# A nanobody against a DUF4431 domain, substitution by substitution

## The starting design

We began with a 118-residue nanobody set against a DUF4431 domain-containing protein from Betaproteobacteria.

Target: MKNLLILLLTYSLMSLSFSVHGMTPKYPYEPVTTPCHNEVTLVGEAIIGTANDKPMVRLQADLSIVETSEISECPSIPNIKVVYLKFMTEELLPSFNELLGSNISVIGSVQSGDAIDVKLVTFTATAISIIE

Starting nanobody: QVQLVETGGGLVQPGGSLKLSCAASGSTDNIYAMGWYRQAPGKQRELVATMLSSGYIYSEDSVKGRFTISRDNAKNTVYLQMNSLKPEDTAVYYCNALVLGKLLEDYWGQGTQVTVSS

In silico complex, binder last:
């Protein structure tokens, strides 16, 4: 108990910073606002669509697409909570499948034309990693 | 589970109007999108208009300016106001709800016939 107390005090100072309101680093939970073709990081749970077996991410924080005058087929879409994944390389699909049900970090972008299916937006992933 | 009940279909002359309603009941807390699809005989079912829970609206190009989707959040009901109807709008219209629970699931209504004919 007392030898755990000293260890808990050092962990508690770090843990108190991060766990007082269930806090984790705020970066993964901040909303993302981006135009098409801009590389961003999304965080969420790796899932598969039951109707179509498509890779998807259930986002922890909302994605919003903003229209710019130079990019066609990229409408403004606020508060997107789930995206399909398309993979820049075929090797990313097996990596995604190993992470199903986990929280993941996905680096990539929404391409023009991929934002016009407003039921679900497609996110083109260039990198995927697990979040612990 | 989500149940969807459509009303408002019927026979109308070209240039006429109809208003479709779709009421959702059951486990409606996680509805992410509600909207309308249509299927004409011998054709594939196509998206007509949808509204995300955020209020964002998408409408197919062929119906823009003629069809308006709206909702009453208190009743979990979406509407499709169809104006300036054309014979090519003739189809069965289906309500769809996309539910984002632990899994992503589509729910469908039974369909309501819209016929635009002289």
């Amino acid at each position: 108990m007392k030898n755990l107390l000293i260890l808990l005090l050092t962990y508690s100072l770090m843990s108190l910073s991060f766990s007082v309101h269930g806090m984790t680093p705020k970066y993964p939970y901040e909303p993302v606002t981006t135009p098409c073709h801009n590389e961003v990081t999304l965080v969420g749970e790796a899932i598969i669509g039951t109707a179509n077996d498509k890779p998807m991410v259930r986002l922890q924080a909302d994605l919003s697409i903003v229209e710019t005058s130079e990019i066609s087929e990229c409408p403004s879409i606020p508060n997107i909570k789930v995206v399909y994944l398309k993979f820049m390389t075929e090797e990313l699909l097996p990596s995604f499948n190993e992470l199903l049900g986990s929280n993941i970090s996905v680096i990539g972008s929404v391409q023009s034309g991929d934002a016009i299916d407003v039921k679900l937006v497609t996110f083109t992933a260039t990198a995927i990693s697990i979040i612990e | 589970q989500v149940q969807l009940v459509e009303t408002g279909g019927g026979l109308v002359q070209p240039g006429g109007s109809l208003k479709l309603s779709c009421a959702a009941s059951g486990s409606t807390d996680n509805i992410y999108a509600m909207g309308w699809y249509r299927q004409a005989p011998g054709k594939q079912r196509e998206l007509v208009a949808t509204m995300l829970s955020s209020g964002y609206i998408y409408s197919e190009d062929s119906v823009k300016g003629r069809f308006t989707i709206s909702r009453d959040n208190a009743k979990n009901t979406v509407y499709l106001q169809m104006n300036s109807l054309k014979p090519e709008d003739t189809a069965v219209y289906y309500c769809n709800a996309l539910v984002l629970g632990k899994l992503l699931e589509d729910y469908w209504g039974q369909g309501t016939q819209v016929t635009v004919s002289s």

Numbering ran sequentially along each chain, without an antibody scheme. All structures here were predicted, and effects on binding were computed from them rather than measured.

The nanobody's Tyr37, Asn96 and Asp106 formed polar contacts with target Lys119. CDR3 lay across target Met56, Arg58, Lys81 and Leu120, CDR1 met Lys81 and Val82, and CDR2 covered Ile77, Pro78 and Val118.

Each candidate was compared with the parent, the best design up to that point. Substitutions always belonged to the nanobody.

## p.Thr50Val, p.Ser54Val and p.Glu105Ser

In CDR2, Thr50 and Ser54 grazed target Val118 and Pro78, respectively, while CDR3's Glu105 brushed the target's own Thr50. Changing all three made predicted binding much weaker. No reliable pose emerged, and such light contacts did not explain why.

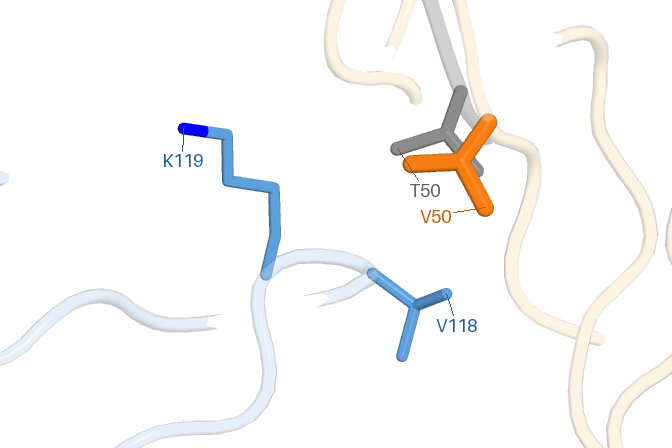
p.Thr50Val near target Val118 and Lys119, with the old side chain gray, the new one orange and target residues blue. Dashes in these pictures mark polar contacts in a single prediction; the discussion ignores those that don't recur across predictions.

## p.Ser54Asn

The next candidate changed only Ser54, beside target Pro78. Computed binding went down sharply, leaving the complex uncertain. Asparagine is polar like serine but larger, so space may have been limited here.

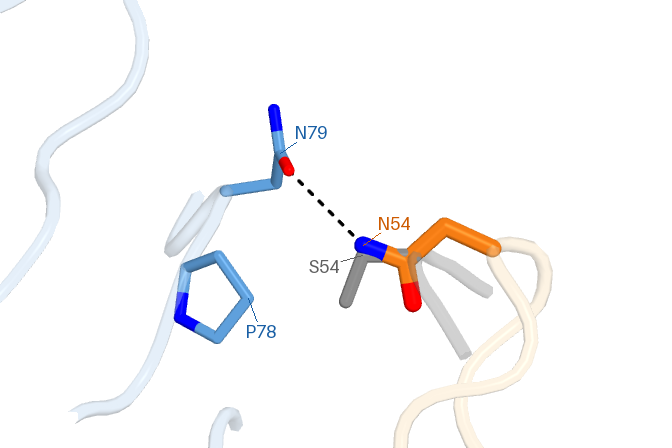
p.Ser54Asn beside target Pro78 and Asn79.

## p.Leu104Trp

Leu104 in CDR3 rested against target Met56. With tryptophan there, the modelled interface deteriorated badly, and the nanobody could not be placed with confidence. The fused rings were perhaps too broad for this hydrophobic patch.

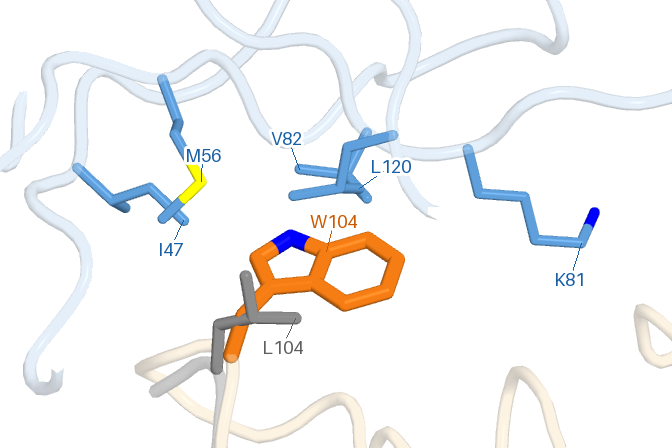
p.Leu104Trp laid onto the parent's pose, near target Met56, Val82 and Leu120.

## p.Gly101Tyr

Gly101 hydrogen-bonded through its backbone to target Arg58. Tyrosine greatly reduced predicted binding and left no dependable pose. Glycine permits backbone angles that other residues resist, and CDR3 may have needed that freedom.

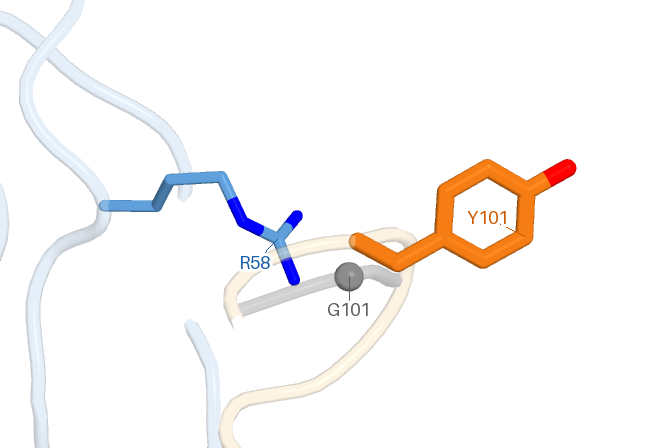
p.Gly101Tyr beside target Arg58.

## p.Leu98Val, p.Val99Gly and p.Lys102Arg

Within CDR3, Leu98 lay against target Lys119 and Leu120, Val99 had no lasting contact, and Lys102 skimmed target Arg58. Predicted binding was far weaker for this candidate. Its placement was unresolved, and any of the three substitutions could have contributed.

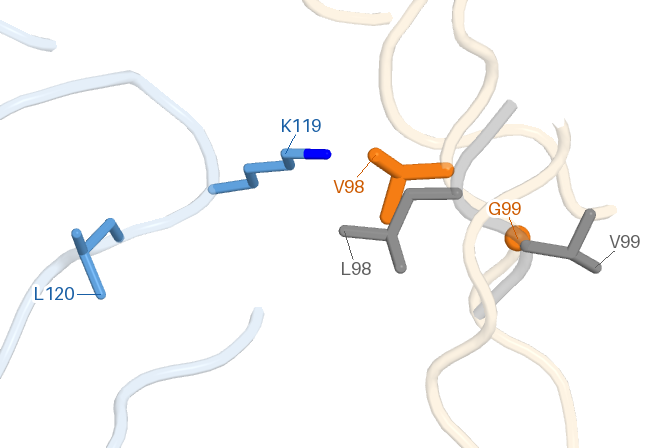
p.Leu98Val and p.Val99Gly with target Lys119 and Leu120.

## p.Tyr32Glu

CDR1's Tyr32 leaned on target Lys81 and Val82 and hydrogen-bonded to the Lys81 backbone. Glutamate sent computed binding steeply down, with no trustworthy pose. A negative charge near lysine evidently did not replace what the ring and hydroxyl had supplied.

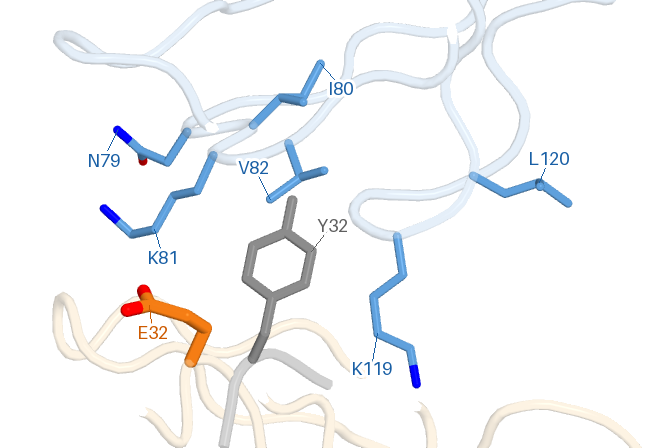
p.Tyr32Glu near target Lys81, Val82 and Lys119.

## p.Leu98Val

This candidate isolated the substitution of Leu98, the neighbor of target Lys119 and Leu120. Predicted binding was again greatly reduced and the pose uncertain, so valine alone sufficed for a large loss. Its branching next to the backbone may have fitted poorly.

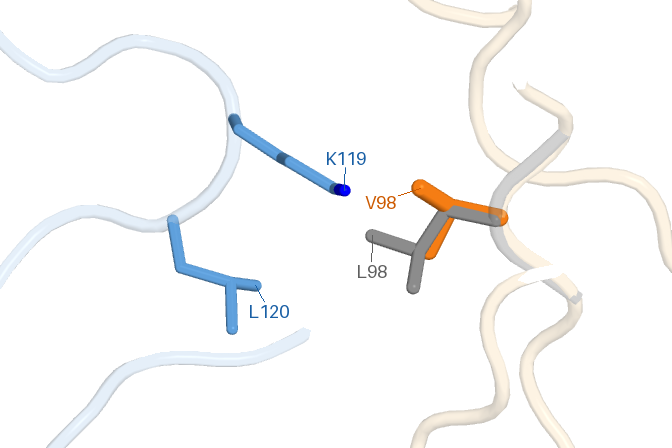
p.Leu98Val laid onto the parent's pose, beside target Lys119 and Leu120.

## p.Ser54Asn, p.Asn96Arg and p.Asp106Lys

Ser54 bordered target Pro78, while Asn96 made a hydrogen bond and Asp106 a salt bridge to target Lys119. The modelled interface deteriorated, and no convincing pose was found. Positive charges facing Lys119 plausibly repelled it, but p.Ser54Asn had already been damaging alone. The starting design remained the parent.

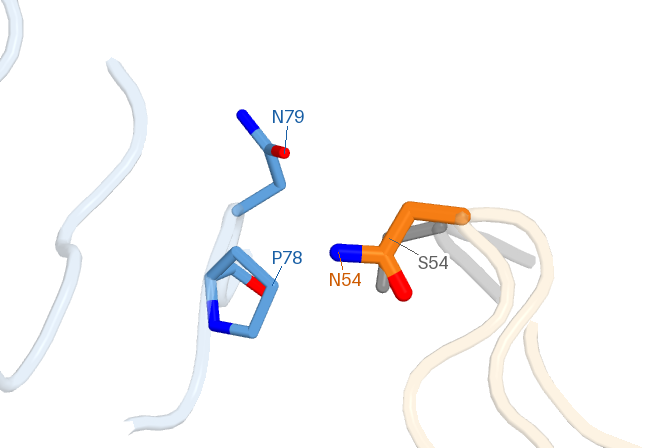
p.Ser54Asn laid onto the parent's pose, near target Pro78 and Asn79.

## p.Leu98Ala, p.Leu103Thr and p.Leu104Tyr

Three CDR3 leucines changed together: Leu98 against target Lys119 and Leu120, Leu103 without a stable contact, and Leu104 against target Met56. Predicted binding improved, and this candidate became the parent.

Tyr104 reached target Met56, Val82 and Leu120, and its backbone hydrogen-bonded to target Thr50, which Thr103 also touched. Ala98 only grazed target Lys119, which now met the nanobody's Tyr32 and Ala33. Nanobody Tyr56 gained a hydrogen bond to the target's Ser76 backbone. Alanine, unbranched unlike valine, may have made room for the tyrosine, though no substitution could be credited individually.

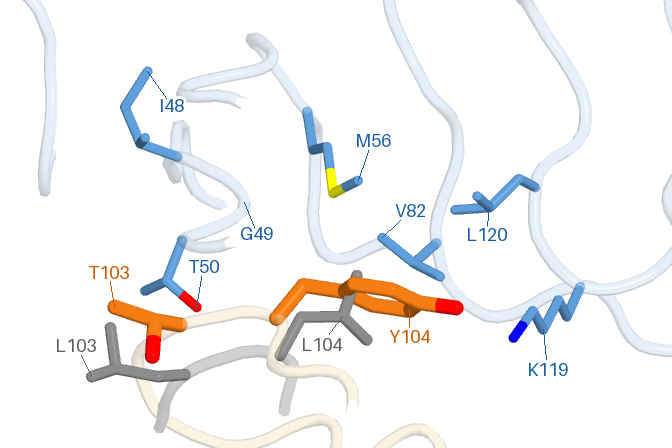
p.Leu104Tyr and p.Leu103Thr near target Thr50, Met56, Val82 and Leu120.

## p.Tyr32Glu, p.Tyr104Leu and p.Asp106Glu

In the new parent, Tyr32 contacted target Lys81, Val82 and Lys119, Tyr104 covered the patch around target Met56, and Asp106 paired with target Lys119. Computed binding went down, so the parent stayed.

Glu32 retained only target Val82. Leu104 kept the backbone bonds to target Thr50 but lost Val82, while Glu106 kept the salt bridge and added target Ala51. Nanobody Tyr56 also shifted from target Ser76, Pro78 and Val118 toward Pro75. Removing the aromatic rings was a likely cost.

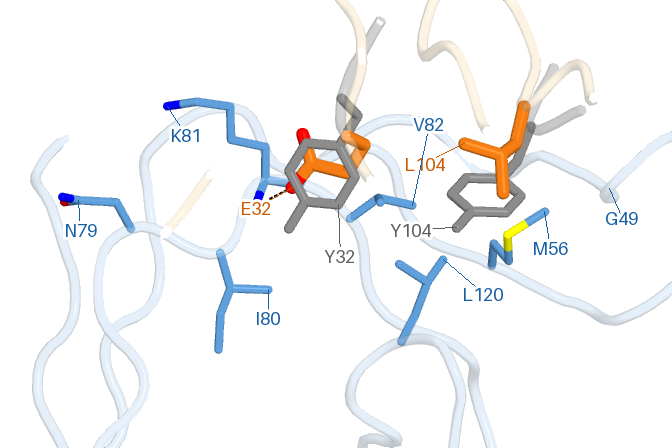
p.Tyr104Leu and p.Tyr32Glu near target Met56, Lys81, Val82 and Leu120.

## p.Asp106Glu

Here only Asp106, the salt-bridge partner of target Lys119, was changed. Predicted binding was stronger, and the substitution was carried forward.

Glu106 preserved the bridge and reached target Ala51, although nanobody Asn96 lost its hydrogen bond to Lys119. The extra methylene probably added packing while preserving the charge. This also pointed to the other two substitutions as the source of the previous candidate's loss.

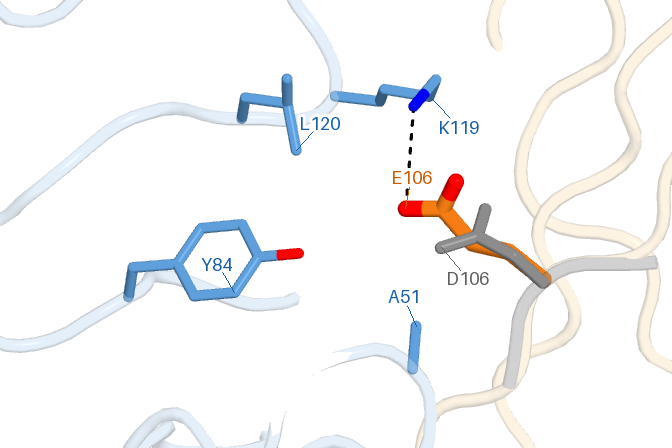
p.Asp106Glu near target Ala51 and Lys119.

## p.Thr50Asp, p.Leu52Ser and p.Glu105Arg

Nanobody Thr50 now sat against target Val118, Leu52 against Val118 and Lys119, and Glu105 lightly touched target Thr50. The modelled interface improved, giving us a new parent.

Asp50 formed a salt bridge with target Lys119, despite lying near the like-charged Asp117. Ser52 kept target Val118, and Arg105 settled against target Thr50. Tyr32 gained packing and a hydrogen bond with target Val118, while nanobody Tyr58 moved from Val118 to Ile116. Ala33 lost target Lys119, and Tyr37 lost a hydrogen bond to target Asp117. The new charge pair plausibly helped, but its share was not isolated.

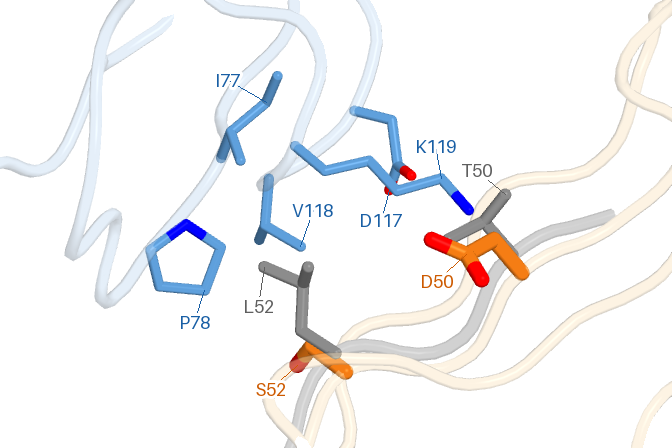
p.Thr50Asp and p.Leu52Ser near target Asp117, Val118 and Lys119.

## p.Tyr32Pro

By now Tyr32 hydrogen-bonded to the backbones of target Lys81 and Val118 and also touched Val82 and Lys119. With proline, predicted binding was far weaker and the pose unreliable. Proline lacked tyrosine's reach and hydroxyl, and may also have distorted CDR1.

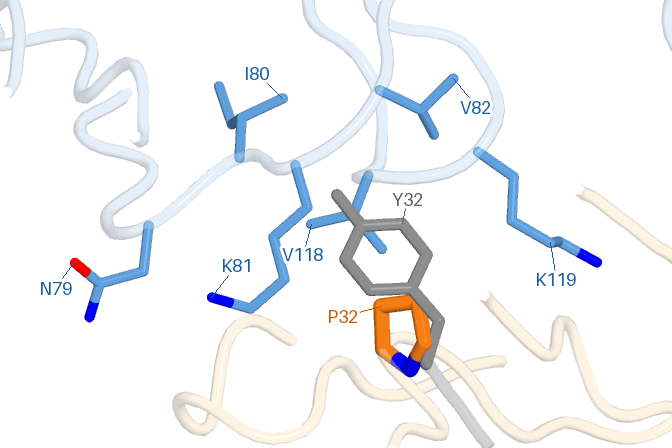
p.Tyr32Pro near target Lys81, Val82, Val118 and Lys119.

## p.Asp50Ala, p.Ser54Asn and p.Leu100Ile

Asp50 paired with target Lys119, Ser54 rested on target Asn79, and Leu100 lay against target Arg58, Lys81 and Val82. Computed binding dropped heavily, and no credible pose remained. Alanine removed a salt-bridge partner, but with p.Ser54Asn also present, neither it nor isoleucine could be judged separately.

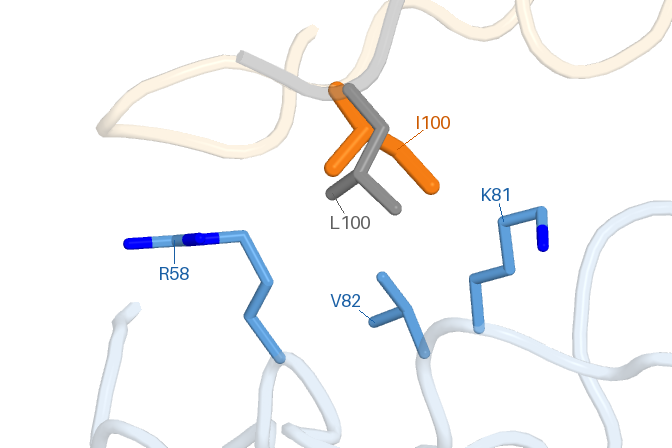
p.Leu100Ile near target Arg58, Lys81 and Val82.

## p.Tyr56Val, p.Lys102Tyr and p.Tyr104Phe

Nanobody Tyr56 spanned target Ile77, Pro78 and Val118. Lys102 brushed target Ile47 and Arg58, and Tyr104 engaged target Thr50, Met56 and Val82. Predicted binding was reduced, and the parent was kept.

Val56 reached only target Pro78, Tyr102 grazed target Ile47, and Phe104 preserved the tyrosine's contacts. Nanobody Asp50 lost packing against target Lys119, Asn96 lost its restored hydrogen bond there, and Ser54 left target Asn79. The smaller side chain at position 56 was a likely, though unproven, cause.

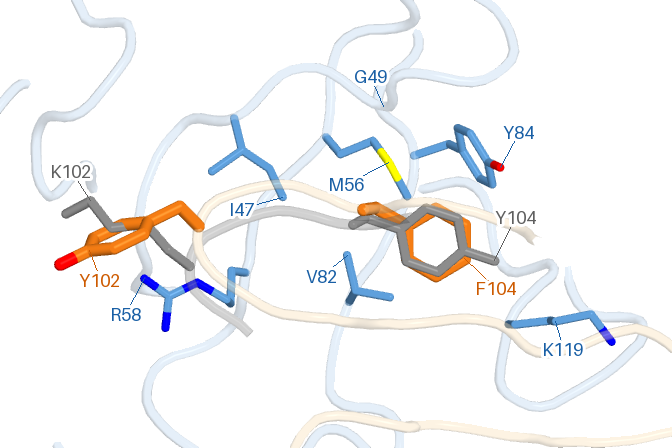
p.Tyr104Phe and p.Lys102Tyr near target Ile47, Met56, Arg58 and Val82.

## The resulting design

The best design carried p.Thr50Asp, p.Leu52Ser, p.Leu98Ala, p.Leu103Thr, p.Leu104Tyr, p.Glu105Arg and p.Asp106Glu. Its predicted binding was much stronger than the start's, and its interface was modelled with confidence.

Final nanobody: QVQLVETGGGLVQPGGSLKLSCAASGSTDNIYAMGWYRQAPGKQRELVADMSSSGYIYSEDSVKGRFTISRDNAKNTVYLQMNSLKPEDTAVYYCNAAVLGKTYREYWGQGTQVTVSS

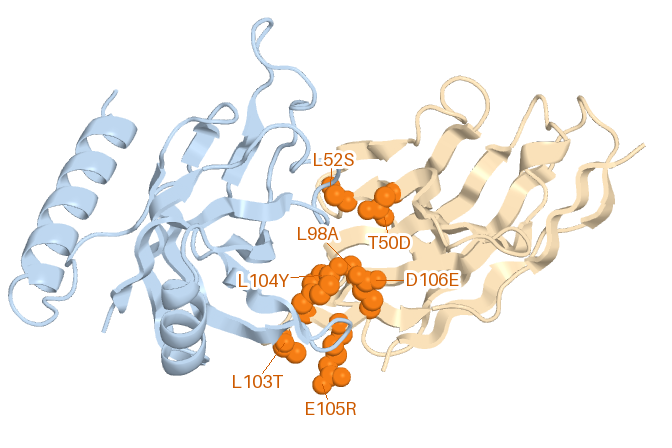
The whole final complex, with the target pale blue, the nanobody pale orange and side chains that differ from the start as orange spheres.

## What this target wanted

The predictions favored acidic and polar partners around target Lys119, finally supplied by the nanobody's Asp50 and Asn96, with Tyr37 alongside. Glutamate was preferred to aspartate at nanobody position 106, although in the final model its steady contact was with target Ala51 rather than Lys119.

They also favored tyrosines on the target's nonpolar surfaces: Tyr32 across Lys81, Val82 and Val118, with hydrogen bonds to the backbone; Tyr56 over Ile77 and Pro78; and Tyr104 on Met56 and Val82, its backbone bonded to target Thr50. Nanobody Leu100 and Gly101 held the region around target Arg58. Small residues suited the nanobody elsewhere, namely Ser54, Gly101 and, in combination with other substitutions, Ser52 and Ala98.

The computed results argued against glutamate or proline at nanobody position 32, asparagine at 54, valine at 98, tyrosine at 101 and tryptophan at 104. Less conclusively, they discouraged shrinking nanobody Tyr56 or placing positive charges opposite target Lys119.